# Recognizing a Bacterial DUF7668 Surface with a Nanobody

## The surface and the first design

The binder covers a mixed surface: part of a helix, the edges of several strands, and nearby loops. Oily side chains lie there beside acidic ones. The target is a DUF7668 domain-containing protein from Bacillota, and the binder is a nanobody. Every structure and every change in binding described here was computed by a model, not measured at the bench.

Target sequence: MNIEQQIKNGVKEIVELLVKEEYRKLEEMNKIGVLTASELSEAILQYGEKLTLPPNQFFDEMDIFKLDNSQKYSEEYSIDFELWSNNRKSDLTLSCEATVNEKNEVNVTIYSVHVL

Starting binder sequence: QVQLVESGGGLVQAGGSLRLACIASGRVHGAYAMAWFRQAPGKEREFVAAINWSSGTTYYGESVKGRFTISRDNAKNTVYLQMNRLKPEDTAVYFCAANLLVTKDLDDPSKYHFWGQGTQVTVSS

Predicted structure:
């Protein structure tokens, strides 16, 4: 599986868990970065809308940016993905990081959830 | 991931001006907000100003409103604090901070995930 497809799969997994409100599972899987499950839960609750899954093809349309200024030996990518609520796009943006190890294995984690 | 470095602090006479800069390295464009806090010896950390990174909307603490201006330069990944009409009461260590999650509580330091080391501002009488 190429790097881009691994990134898309990783983001999809994160979005599915966010929709299911399984924030602790994200934390246990080390997918939550510097955030905590309680912070993430509170931020989405404060937003006030229940997240819903996008159409499956929407996961093929995410914006993936390679970071040219690597501070490490691994490749790094950033991803912006529009979260959905009430079966339509919301103004919440999920930002993820992806790192690639020496074996071309991708790890995707949540960086931020914000409104543009 | 994000490293924040403050600069521009120093000694200034009351009534003077000073401009602080906070240079972010790493992925700052994913932040929801960046802010300045300050802490004088023996006191709690006080909110000074915040700016929403994408919209540019600004927020100020009551003690600095009208005297301080927060701004950003997205091309340089830098947030500035222009401090005018400085008073001895403004003497403190000034910290830059970044918040990664949407919140209504931009004046709450517990909402910020990355912090700089701080820069000293001393306003003499």
């Amino acid at each position: 599986m190429n790097i881009e497809q691994q990134i898309k799969n990783g983001v999809k997994e994160i979005v599915e868990l966010l929709v299911k409100e399984e924030y602790r599972k994200l934390e246990e899987m080390n997918k939550i970065g510097v955030l905590t499950a309680s912070e993430l839960s509170e931020a989405i609750l404060q937003y006030g809308e229940k997240l819903t899954l996008p159409p499956n093809q929407f996961f093929d349309e995410m914006d993936i940016f390679k970071l040219d200024n690597s501070q490490k030996y691994s490749e790094e990518y950033s991803i912006d993905f529009e979260l959905w609520s009430n079966n339509r796009k919301s103004d919440l943006t999920l930002s993820c990081e992806a790192t690639v190890n020496e074996k071309n294995e991708v790890n995707v984690t949540i960086y931020s959830v914000h409104v543009l | 991931q994000v490293q924040l470095v403050e600069s521009g602090g120093g000694l200034v006479q009351a009534g003077g001006s000073l401009r602080l800069a906070c240079i972010a390295s790493g992925r700052v464009h994913g932040a929801y907000a960046m802010a300045w806090f300050r802490q004088a010896p023996g006191k709690e950390r006080e909110f000074v100003a915040a700016i929403n990174w994408s919209s540019g909307t600004t927020y100020y603490g009551e003690s600095v409103k009208g005297r301080f201006t927060i701004s950003r330069d997205n091309a340089k990944n830098t947030v500035y604090l222009q401090m005018n009409r400085l008073k001895p009461e403004d003497t403190a260590v000034y910290f830059c901070a970044a918040n990664l999650l949407v919140t209504k509580d931009l004046d709450d330091p517990s909402k910020y995930h990355f912090w700089g080391q701080g820069t000293q501002v001393t306003v003499s009488s």

Residues are numbered sequentially along each chain. In the starting design, the binder's third loop (CDR3) lay along the target's Leu35, Glu39, Leu40, Ala43 and Val113, while its first loop (CDR1) reached Ser78, Asp80 and Tyr111. This design was the first lead.

## V102L

The first change lengthened a CDR3 side chain. Binder Val102 paired with the target's Val113, backbone to backbone. When V102L was modeled, the complex with the target was destabilized. The model could not place Leu102 dependably, so its contacts are unknown; the larger side chain may have fitted poorly. The lead stayed as it was.

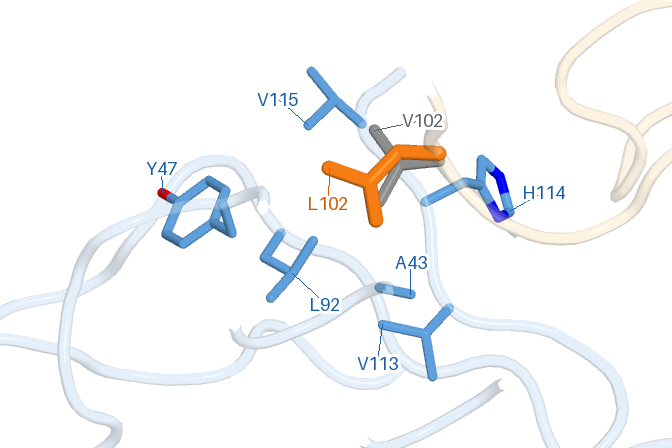
V102L, with the old side chain in gray, the new one in orange, and target residues including Leu92, Val113 and Val115 in blue. Each close-up shows one of several predicted models, with close polar atoms joined by dashes; the discussion ignores those that don't recur across predictions.

## L100S + L101F

Two neighboring CDR3 leucines were changed together. Binder Leu100 lay against the target's Leu35, Tyr111 and Ser112 and shared a backbone pairing with Val113. Leu101 nestled among Leu35, Glu39, Leu40, Ala43 and Val113. For L100S + L101F, the predicted affinity showed a large loss. Neither new residue had a reliable position. Small, polar serine probably gave up oily contact, but the pair does not show which change did the harm. Both were dropped.

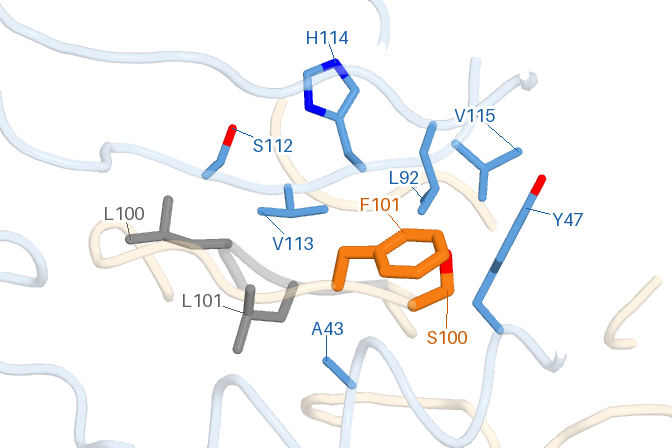
L100S and L101F beside target residues including Ala43, Leu92, Ser112 and Val113.

## V28R

Binder Val28, in CDR1, had no lasting contact with the target. The likely effect of V28R, by prediction, was that binding became neither stronger nor weaker. Arg28 reached the target's Phe65 and Leu67, but neighboring Arg27 lost its contact with Ser78, its salt bridge with Asp80 and its hydrogen bond to the backbone of Cys96. Gains and losses may have canceled. The change was not kept.

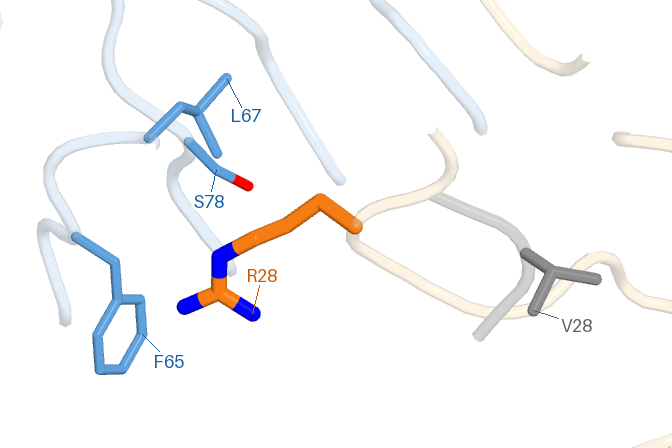
V28R near the target's Phe65, Leu67 and Ser78, with the old binder laid onto the new pose.

## Y32N + K111F

Binder Tyr32, in CDR1, rested on the target's His114; Lys111, in CDR3, formed a salt bridge with Glu42. Introduced together, Y32N + K111F had no predicted effect on binding to the target. Asn32 still touched His114, and its side chain added a hydrogen bond to the backbone of Val115. Phe111 found no lasting partner, as expected when an uncharged ring replaces a lysine facing an acid. The new bond may have offset the lost salt bridge, though the paired design cannot prove it. The lead did not change.

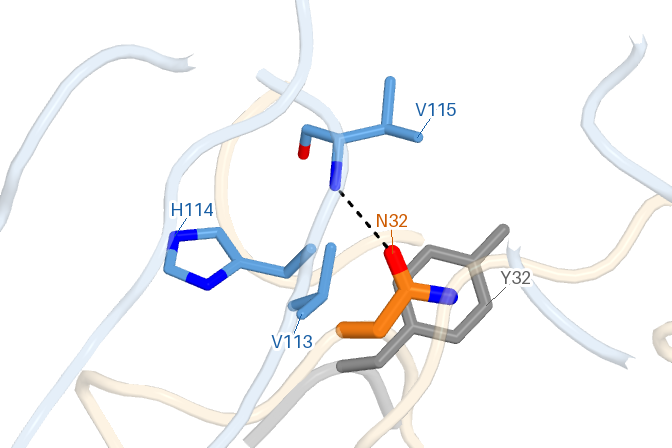
Y32N beside the target's Val113, His114 and Val115.

## L100G

This design changed Leu100 alone, removing the side chain that met the target's Leu35, Tyr111 and Ser112. When L100G was modeled, the complex was destabilized. Gly100 had no dependable pose. Glycine has no side chain to fill the oily contact, which is the likely reason. Leu100 was retained.

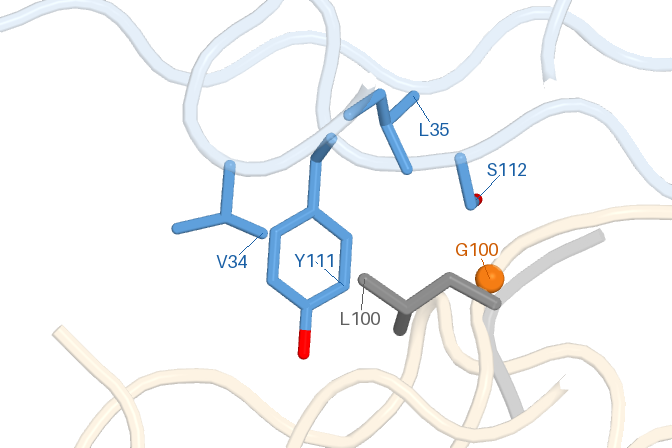
L100G beside the target's Val34, Leu35, Tyr111 and Ser112.

## Y32N + S55R

Y32N returned, now with a change in the second loop (CDR2). Tyr32 still touched only His114 in the lead, and binder Ser55 had no lasting contact. For Y32N + S55R, the predicted affinity showed a large gain, and both changes were carried forward.

Asn32 again kept His114 and bonded to the backbone of Val115. Arg55 formed a salt bridge with the target's Asp91 and a hydrogen bond to the backbone of Leu116. Arg27 shifted from Asp80 toward Glu97. The new pairing of opposite charges at Asp91 is a plausible source of the gain, but the two changes were not tested apart here.

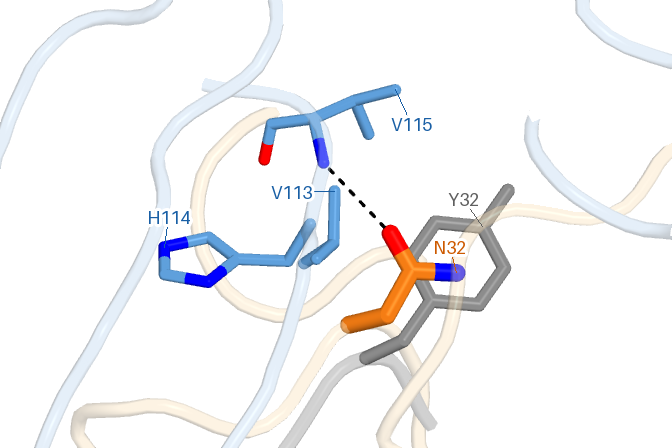
Y32N beside the target's Val113, His114 and Val115.

## R27K + N52S + H113Y

In the new lead, binder Arg27 touched the target's Ser78, Glu97 and Tyr111, with a salt bridge to Glu97 and a backbone hydrogen bond to Tyr111. Asn52, in CDR2, only grazed Val115. His113, in CDR3, lay against Leu35 and hydrogen-bonded to Glu39. The likely effect of R27K + N52S + H113Y was that binding became much weaker, according to the model.

Lys27 kept only Tyr111, and Ser52 had no lasting contact. Tyr113 preserved both of histidine's contacts. Losing the salt bridge to Glu97 may have contributed, even though lysine is also positively charged, but no single change can be blamed. The lead stood.

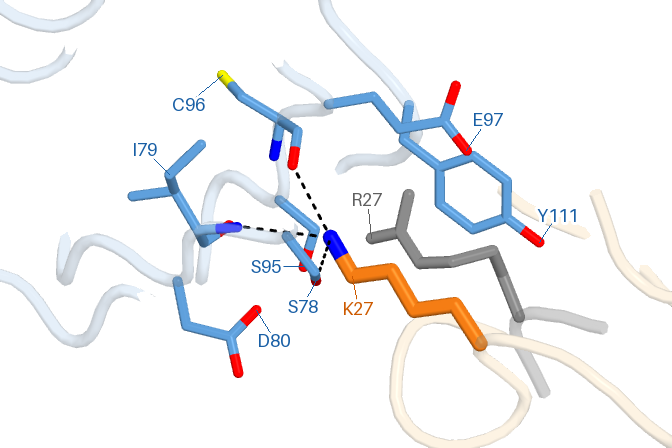
R27K near target residues including Ser78, Asp80, Glu97 and Tyr111.

## G30L

Binder Gly30, in CDR1, used its backbone to hydrogen-bond to the target's Ser112 and His114. When introduced into this binder, G30L had no predicted effect on binding to the target. Leu30 gained contact with Ser95 and Tyr111 but kept only the bond to Ser112, and His29 lost its hydrogen bond to Asp80. Added oily contact may have paid for the lost hydrogen bonds. Gly30 remained.

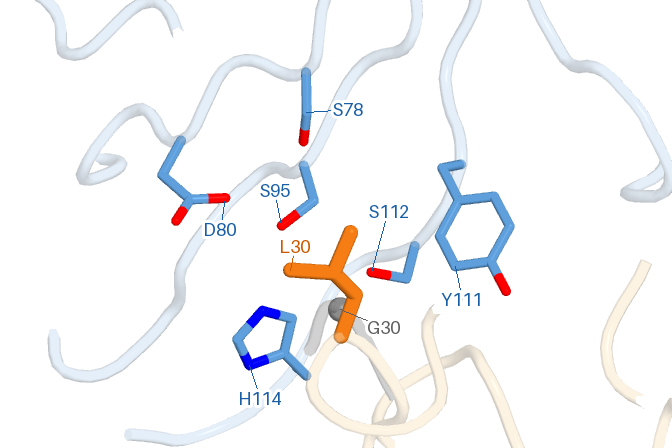
G30L beside target residues including Ser95, Tyr111, Ser112 and His114.

## R27T + T103Q + H113R

Arg27 and His113 were changed again, along with binder Thr103, a CDR3 residue hydrogen-bonded to the target's Gln46. Arg27 still held Glu97, and His113 still met Leu35 and Glu39. When R27T + T103Q + H113R was modeled, the complex was strongly destabilized. None of the three new residues had a trustworthy position. Threonine carries no charge to answer Glu97, a possible reason, but the changes cannot be separated. None was kept.

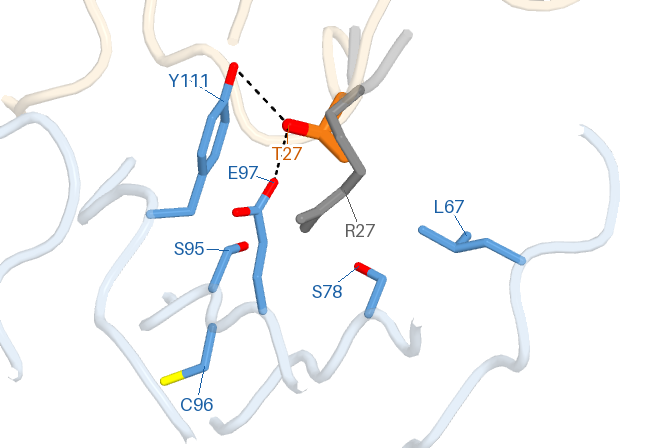
R27T near target residues including Ser78, Cys96, Glu97 and Tyr111.

## N32G + L101R

Asn32 held the target's His114 and the backbone of Val115, while Leu101 filled the oily area around Leu35, Leu40, Ala43 and Val113. For N32G + L101R, the predicted affinity showed a large loss. Neither replacement was placed reliably. Arginine's charge probably suits that oily area poorly, and glycine cannot supply asparagine's side-chain bond; the share of each is unknown. The lead was unchanged.

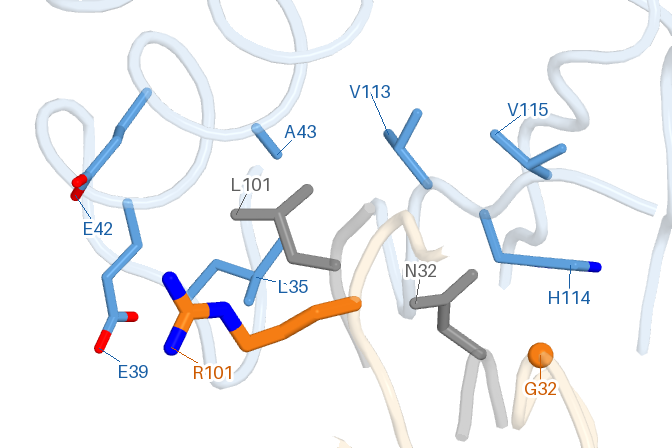
N32G and L101R beside target residues including Leu35, Glu39, Ala43 and His114.

## G30S + S54N + T103S

Gly30 bonded through its backbone to the target's Ser112 and His114, binder Ser54 in CDR2 touched Leu116, and Thr103 hydrogen-bonded to Gln46. The likely effect of G30S + S54N + T103S was stronger binding, by the model's estimate, and all three changes joined the lead.

Ser30 kept both backbone bonds and added a hydrogen bond to Ser95 and contact with Tyr111. Asn54 still touched Leu116, while Ser103 lost its steady contact. The extra polar bond at position 30 is the clearest local gain, though the trio leaves its share unsettled.

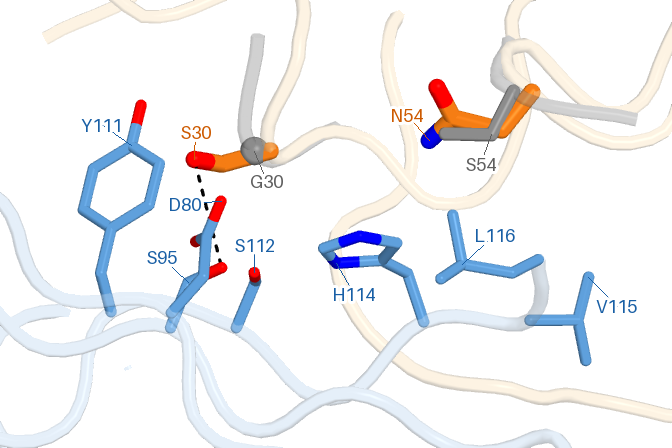
G30S and S54N beside target residues including Ser95, Tyr111, Ser112 and Leu116.

## N32T

Here Asn32 was changed alone, putting at stake its contact with the target's His114 and its hydrogen bond to the backbone of Val115. When introduced into this binder, N32T was predicted to impair binding to the target severely. Thr32 had no dependable pose. Threonine lacks asparagine's amide group, which probably matters here. Asn32 stayed.

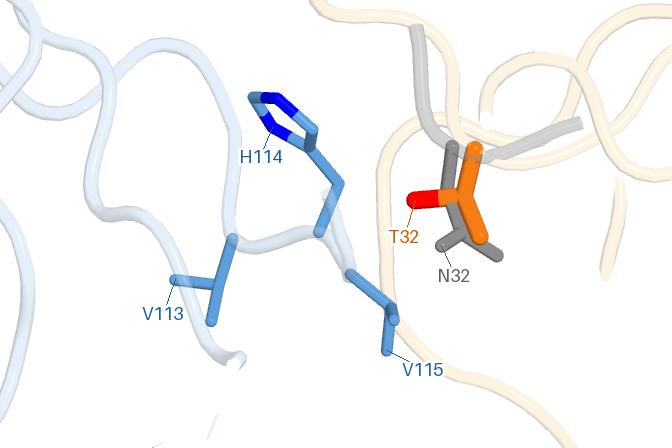
N32T beside the target's Val113, His114 and Val115.

## A31V

Binder Ala31, in CDR1, made only slight contact with the target's His114. When A31V was modeled, the complex was stabilized, and the change entered the lead. Val31 touched His114 no more than alanine had. Elsewhere, the backbone of Gln1 gained a hydrogen bond to Tyr111, and Lys104 regained contact with Gln46, but Asp105 came close to the like-charged Glu42. These contacts do not clearly explain the improvement.

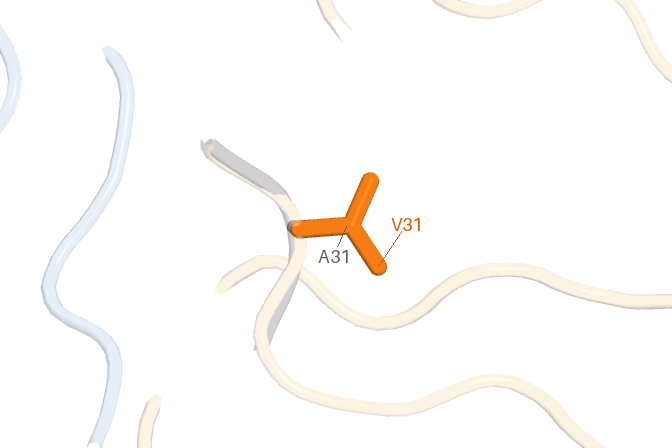
A31V, where no target residue is close enough to be drawn.

## N54S + L100P + D105S

Asn54 touched the target's Leu116. Leu100 held Leu35, Tyr111 and Ser112 as well as its backbone pairing with Val113. Asp105, in CDR3, sat near Glu42 but hydrogen-bonded to Gln46. For N54S + L100P + D105S, the predicted affinity showed a large loss.

Ser54 still met Leu116, and Ser105 had no lasting contact. Pro100 kept Ser112 and the backbone pairing but lost Leu35 and Tyr111. That lost oily contact may explain part of the drop. All three changes were discarded.

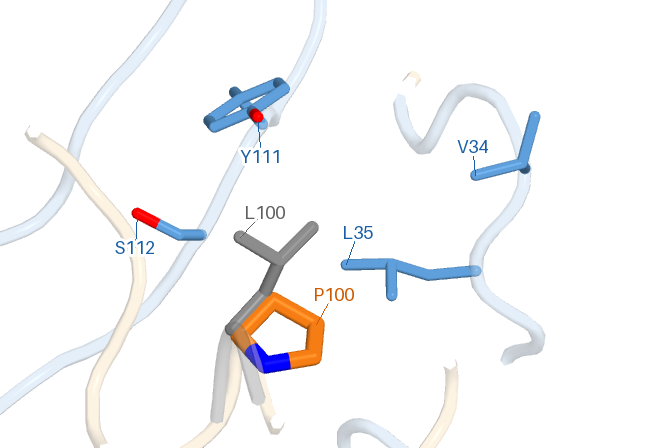
L100P beside the target's Val34, Leu35, Tyr111 and Ser112.

## N54S + V102P + S103T

Asn54 again touched the target's Leu116. Val102 lay against Leu92 and Val115 and paired with the backbone of Val113, while Ser103 only skimmed Gln46. The likely effect of N54S + V102P + S103T was much weaker binding, again by prediction. Ser54 and Thr103 largely preserved the earlier contacts. Pro102 touched Ala43, Leu92 and Val113 but lost the backbone pairing, the most visible local loss. The lead was left intact.

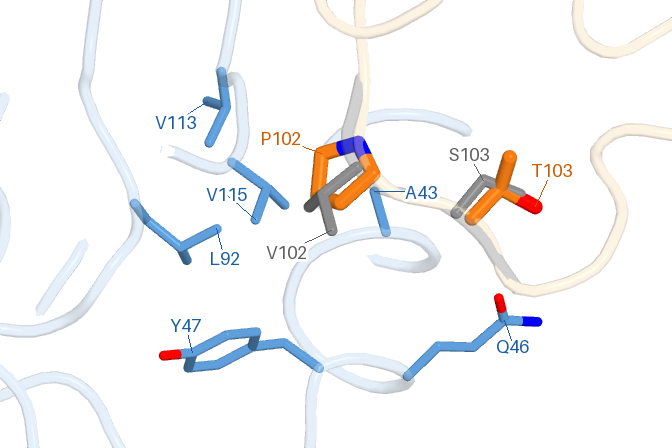
V102P and S103T beside target residues including Ala43, Gln46, Leu92 and Val113.

## The final design

The best design overall was therefore the lead carrying Y32N + S55R + G30S + S54N + T103S + A31V. Its predicted improvement over the starting binder was large.

Final binder sequence: QVQLVESGGGLVQAGGSLRLACIASGRVHSVNAMAWFRQAPGKEREFVAAINWNRGTTYYGESVKGRFTISRDNAKNTVYLQMNRLKPEDTAVYFCAANLLVSKDLDDPSKYHFWGQGTQVTVSS

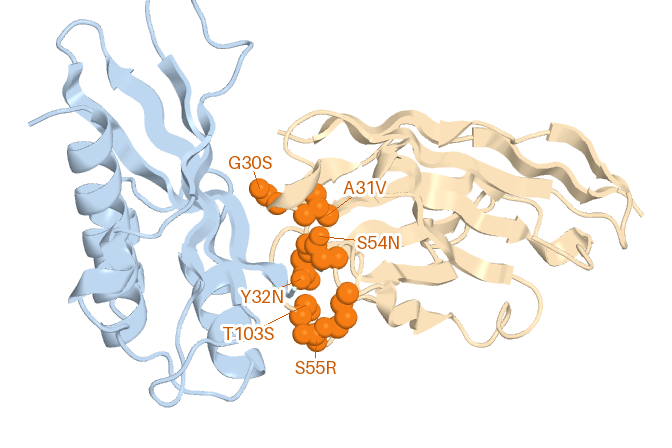
The whole final complex, with the target in pale blue, the binder in pale orange, and the side chains that differ from the start as orange spheres.

## What this target favors in a binder

The predictions favor an oily CDR3 core. Leu100 has the clearest support: glycine alone weakened predicted binding, and serine and proline appeared only in losing combinations. Leu101 also seems best left oily, though its changes always came with others. Val102 suits its place beside Leu92 and Val113; leucine alone was worse, and proline failed in company.

At position 32, asparagine is favored once the rest of the improved interface is present, since threonine alone caused a large predicted loss. A basic residue at 55 can answer Asp91, and arginine at 27 can answer Glu97, but neither was isolated. Serine at 30 and valine at 31 accompanied gains; only the valine was tested alone, and its benefit lacks a clear contact-based explanation.

The predictions advise against trimming or stiffening the CDR3 core, placing charge within its oily contacts, or giving up positive charge near the target's acids without a replacement contact. Lys111 and His113 make sensible contacts with Glu42 and Glu39, but their individual importance remains open.